Scientist: How does an antibody grip a surface where acidic side chains and exposed backbone lie among prolines, methionines and aromatic rings? That is the problem posed by this MIP18 family-like domain-containing protein.

The target is: MSELPSKEALLEALKVVKDPEIPVNVVDLGLIYRLEVKEGGEVDIDMTLTSMGCPVQDMIQADAELACVQVEGVKKVNVEFVWSPPWSPAKMSEDGKKQMRMFGFNF

The starting Fv is: VH: QVQLVQSGAEVKKPGASVKVSCKAFGYTSTKQYMHWVRQAPGQGLEWVGWILIENGKANYAQKFQGRVTMTRDTSISTAYMELSRLRSDDTAVYYCARAPVILNVLRIWGQGTMVTVSS VL: DIQMTQSPSSVSASVGDRVTIACRASESINSDLNWYQQRPGKAPQLLIYAASYSMSGVPSRFSGSGSGTDFTLTINSLQPEDFATYYCQQNFTTSLTFGGGTKLEIK

Colleague: Every structure and binding verdict here comes from computation rather than measurement. H: and L: mark the antibody's heavy and light chains, each numbered sequentially; target residues have no prefix.

Scientist: After H:P100S, L:Y53S, L:N91F and L:F92Q, does binding go down?

Colleague: Yes, predicted binding falls sharply. Originally H:P100 rests against E21 and I22, L:Y53 against P89 and F107, and L:F92 against M52. Trading these rings for polar groups may remove useful packing, but no reliable bound structure emerges to check.

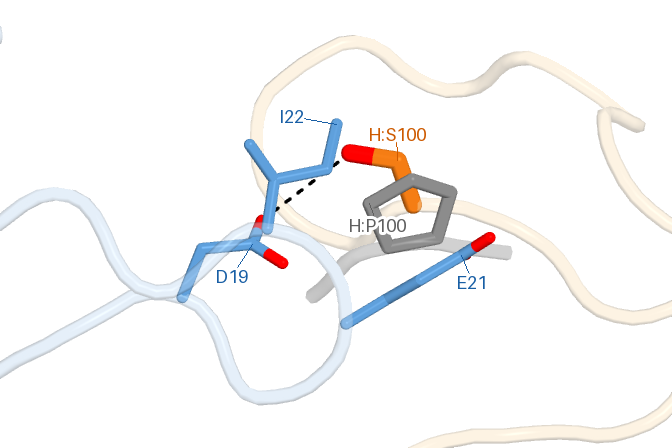
H:P100S near D19, E21 and I22, with the old side chain gray, the new one orange and target residues blue. Each close-up shows one of several predicted models, with close polar atoms joined by dashes; the text goes by what most predictions agree on, which may be fewer bonds.

Scientist: True or false: H:K31F with H:N104W costs the starting design some binding.

Colleague: True, the predicted loss is large. H:F31 gains nonpolar contacts but gives up the salt bridge to D63. H:W104 lies against S51, abandoning asparagine's hydrogen bond to the G53 backbone, and L:F92 loses its bond there too. Added bulk seems a poor substitute for these polar links.

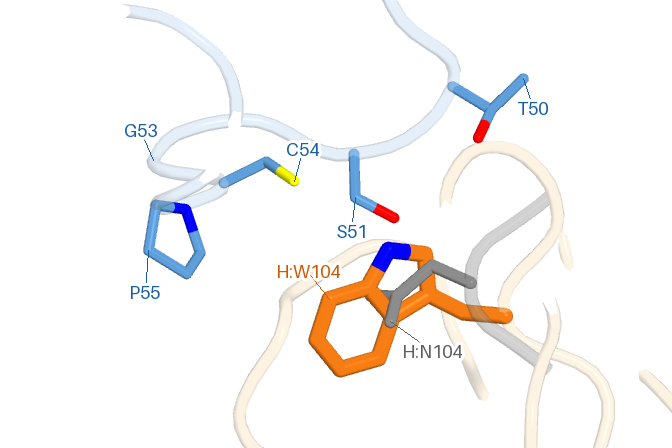
H:N104W beside S51, G53, C54 and P55.

Scientist: Is the design with H:V101H, L:S56T, L:N91L and L:T94V predicted to bind more strongly?

Colleague: No, it appears weaker. The old contacts persist, while H:H101 adds a hydrogen bond to D19 and L:T56 adds bonds to G104 and N106. The contacts therefore don't explain the decline.

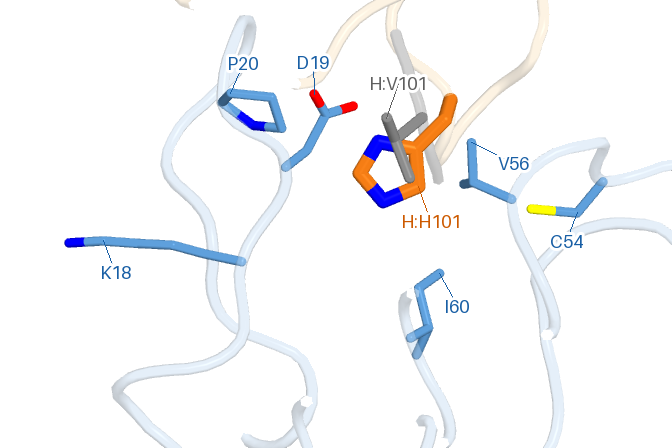
H:V101H among D19, P20, V56 and I60.

Scientist: Do H:K31M, H:I102K, H:R107V and L:M55H reduce affinity?

Colleague: Yes, expected affinity drops steeply. No dependable pose is found. Methionine and valine cannot keep the salt bridges to D63 and E21, and lysine brings charge where H:I102 meets the nonpolar L29. Any of these could contribute.

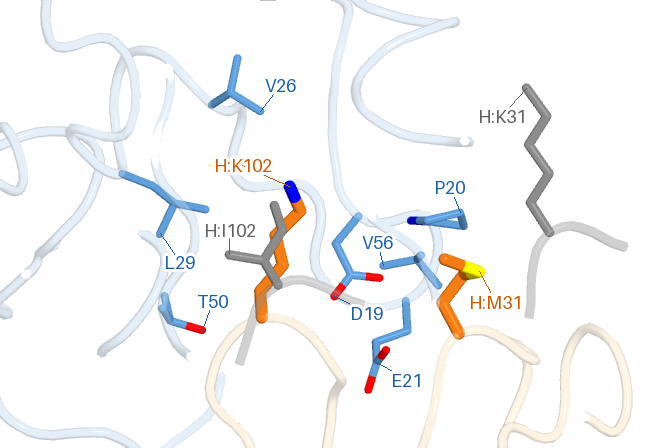
H:I102K and H:K31M with D19, P20, L29 and T50.

Scientist: Does H:P100N with H:I102H bind more tightly than the start?

Colleague: No, far less tightly in the prediction. Both replace nonpolar CDR-H3 side chains that meet the stretch from D19 to L29. Polar groups may suit it poorly, though the new contacts are too uncertain to describe.

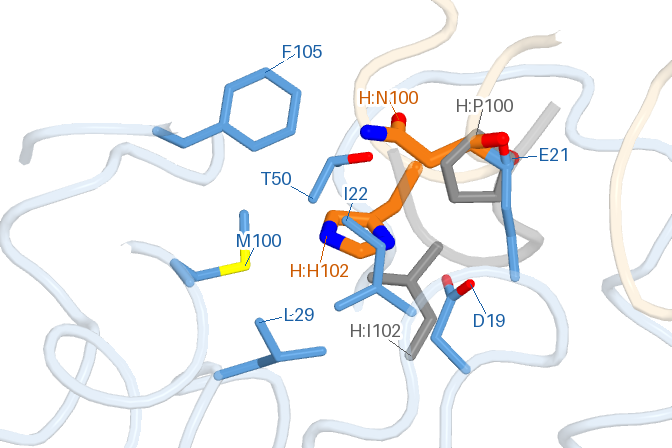
H:I102H and H:P100N near D19, E21, I22 and L29.

Scientist: Tell me whether H:K31R, H:V101I, H:L103F and L:D32N leave binding better or worse.

Colleague: Better, as modelled, and all four enter the current lead. H:L103 touches T50 and F105; phenylalanine also reaches W87, M100 and F107, plausibly filling an aromatic pocket. H:R31 keeps the D63 salt bridge and adds P20. Contacts thin at H:I101 and L:N32, and H:N104 loses its G53 bond, so that bond appears dispensable. No replacement can take sole credit.

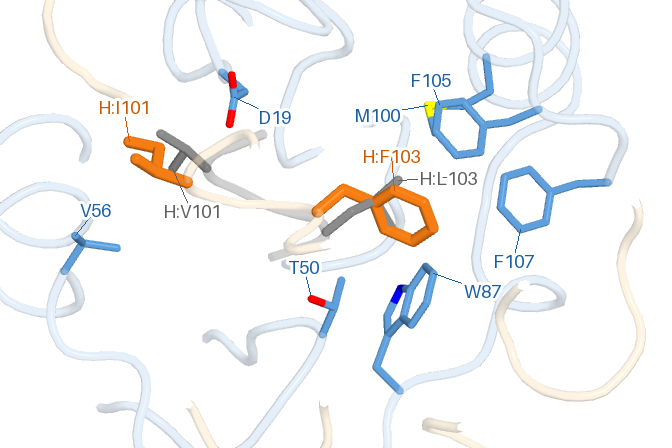
H:L103F and H:V101I with V56, W87, M100, F105 and F107.

Scientist: With H:P100Y and L:N30W added, does binding go down?

Colleague: Yes, computed binding goes down. Tyrosine keeps proline's partners and adds F105, while tryptophan extends from P86 to M52 and W83. Wider contact doesn't account for a loss; perhaps proline's rigidity helps shape CDR-H3.

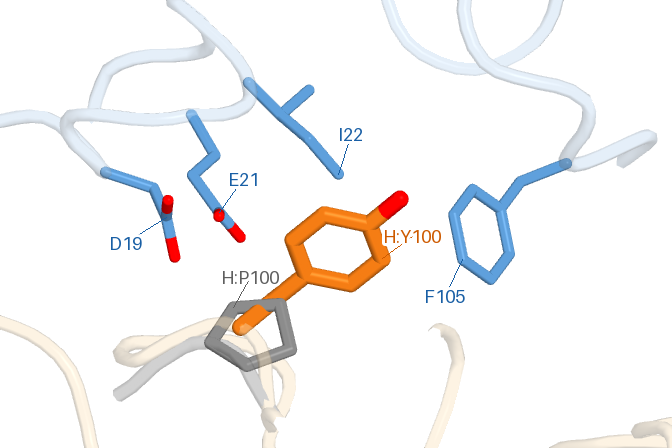
H:P100Y beside E21, I22 and F105.

Scientist: True or false: H:P100R with H:R107V weakens the current lead.

Colleague: True, much of its predicted binding is lost. H:R100 forms a salt bridge with E21, but H:V107 loses arginine's hydrogen bond to the target's F103 backbone and only grazes F105. The new charge pair apparently cannot repay the combined changes.

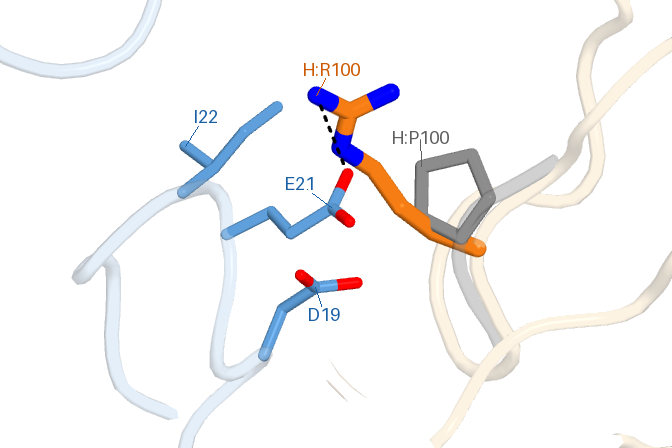
H:P100R near D19, E21 and I22.

Scientist: Is H:K57F with H:P100K predicted to bind more strongly?

Colleague: No, it appears far weaker, with no trustworthy bound arrangement. H:K57 has no stable target contact to lose, so suspicion falls again on removing the proline, although that change is not isolated.

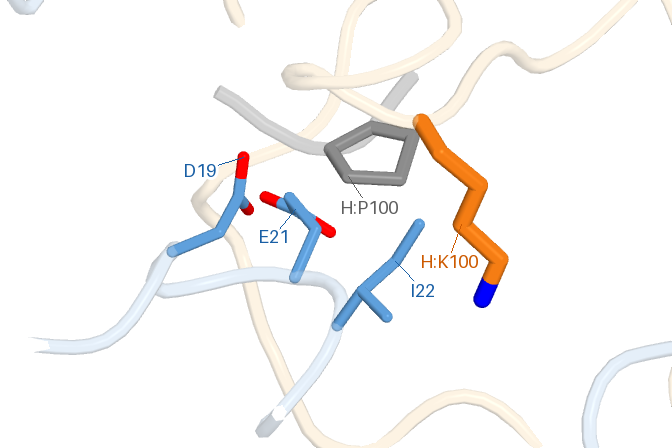
H:P100K alongside D19, E21 and I22.

Scientist: Do H:L106F and L:S95R reduce affinity?

Colleague: No, predicted affinity seems steady. Neither position consistently touches the target before or after, which fits the result. The current lead stays unchanged.

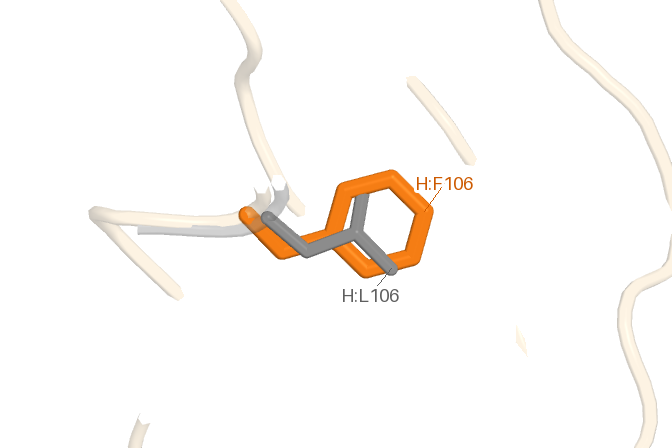
H:L106F, with no target residue near enough to draw.

Scientist: Does H:Q32Y with H:Y33F bind more tightly than the current lead?

Colleague: Yes, it is modelled as tighter, and both are kept. H:Y32 only brushes E21, like glutamine, and H:F33 covers P55 and V56, like tyrosine. Dropping a hydroxyl may suit that nonpolar patch, but the unchanged contacts leave the gain unexplained.

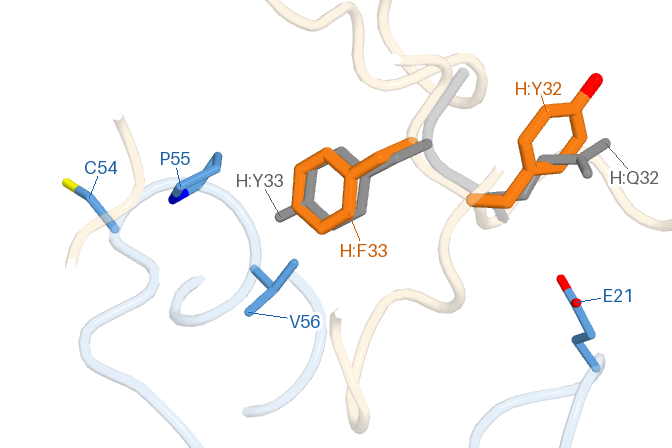
H:Y33F and H:Q32Y with E21, P55 and V56.

Scientist: Tell me whether H:L52I, H:I102R, L:Y53S and L:N91Y leave binding better or worse.

Colleague: Far worse, by prediction. H:R102 reaches the nonpolar V17 and V26 and loses isoleucine's backbone hydrogen bond to D19; burying its charge could be costly. L:S53 also surrenders most of the packing against P89 and F107. New contacts from H:I52 to V56 and L:Y91 to S51 apparently don't compensate.

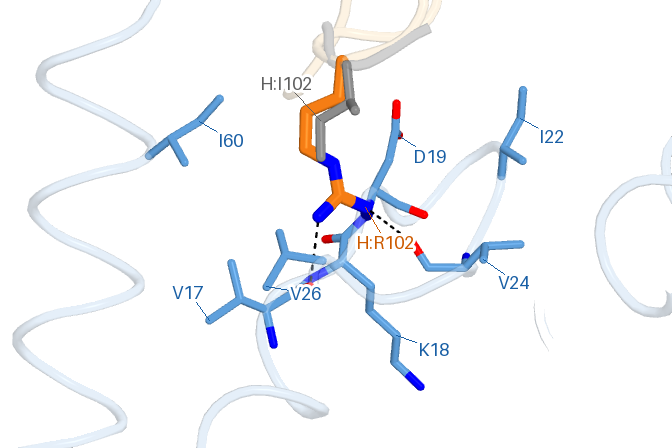
H:I102R among V17, D19, V26 and I60.

Scientist: After H:R31K and L:Y53S, does binding go down?

Colleague: Yes, it is predicted to fall. Lysine retains arginine's partners, including D63, whereas serine keeps F107 but loses P89. That suggests the missing tyrosine ring matters, though lysine may contribute too.

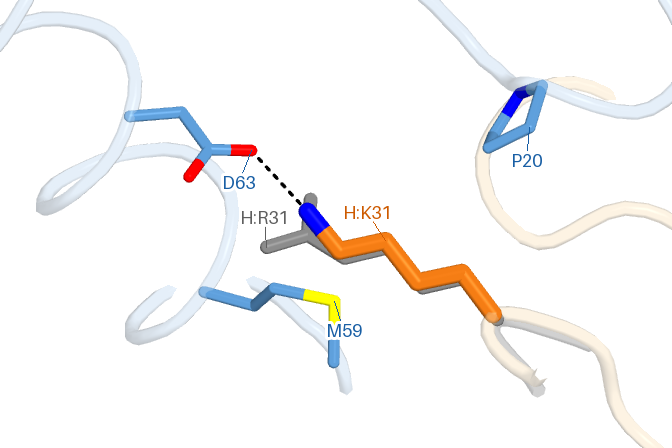
H:R31K beside P20, M59 and D63.

Scientist: True or false: H:S29H with H:L52F costs some binding.

Colleague: False; predicted binding improves, and both join the current lead. Histidine keeps serine's contact with P20 and adds packing and a hydrogen bond to E21. Where leucine skims P55 and M59, H:F52 settles against V56 and M59. Together these seem to outweigh losses elsewhere, including the salt bridge from H:R107 to E21.

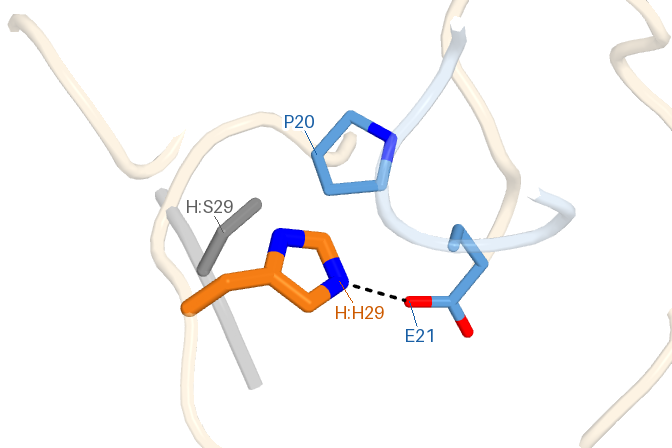
H:S29H next to P20 and E21.

Scientist: Is H:E54L with L:S31N predicted to bind more strongly?

Colleague: No, it appears comparable, so neither is kept. Leucine, like glutamate, hardly reaches M59. L:N31 gains a hydrogen bond to the W87 backbone, but H:F103 loses contact with F107, so gains and losses may cancel.

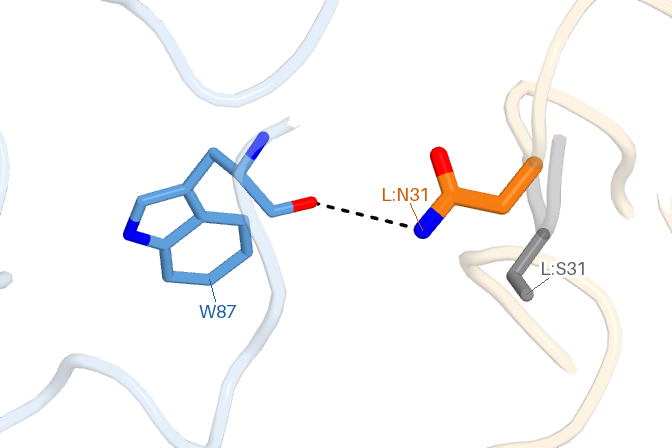
L:S31N beside W87.

Scientist: Which design comes out best overall?

Colleague: The one carrying H:S29H, H:K31R, H:Q32Y, H:Y33F, H:L52F, H:V101I, H:L103F and L:D32N. It is predicted to bind far better than the start, with a confidently modelled interface.

Its sequence is: VH: QVQLVQSGAEVKKPGASVKVSCKAFGYTHTRYFMHWVRQAPGQGLEWVGWIFIENGKANYAQKFQGRVTMTRDTSISTAYMELSRLRSDDTAVYYCARAPIIFNVLRIWGQGTMVTVSS VL: DIQMTQSPSSVSASVGDRVTIACRASESINSNLNWYQQRPGKAPQLLIYAASYSMSGVPSRFSGSGSGTDFTLTINSLQPEDFATYYCQQNFTTSLTFGGGTKLEIK

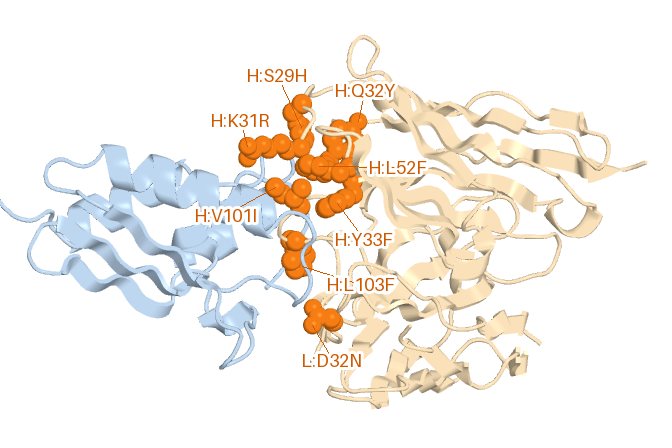
The whole final complex, with the target pale blue, the binder pale orange and side chains that differ from the start as orange spheres.

Scientist: What does this target want from a binder?

Colleague: The predictions favor a nonpolar CDR-H3 core: proline at H:100, aliphatic residues at H:101 and H:102 whose backbones bond to D19, and phenylalanine at H:103 among W87, M100, F105 and F107. Around it they favor aromatic rings, with H:F33, H:W50 and H:F52 over P55, V56 and M59, and L:Y49 and L:Y53 around F107. The acidic residues take polar or positive partners: H:R31 for D63, and H:H29 and H:R98 for E21. H:R107 and L:S56 bond to exposed target backbone.

They disfavor designs that replace H:P100, put basic or polar side chains at H:102, or shrink L:Y53 or H:R107. Since the replacements come in groups, these individual preferences remain inferences, and extra contacts alone do not ensure better predicted binding.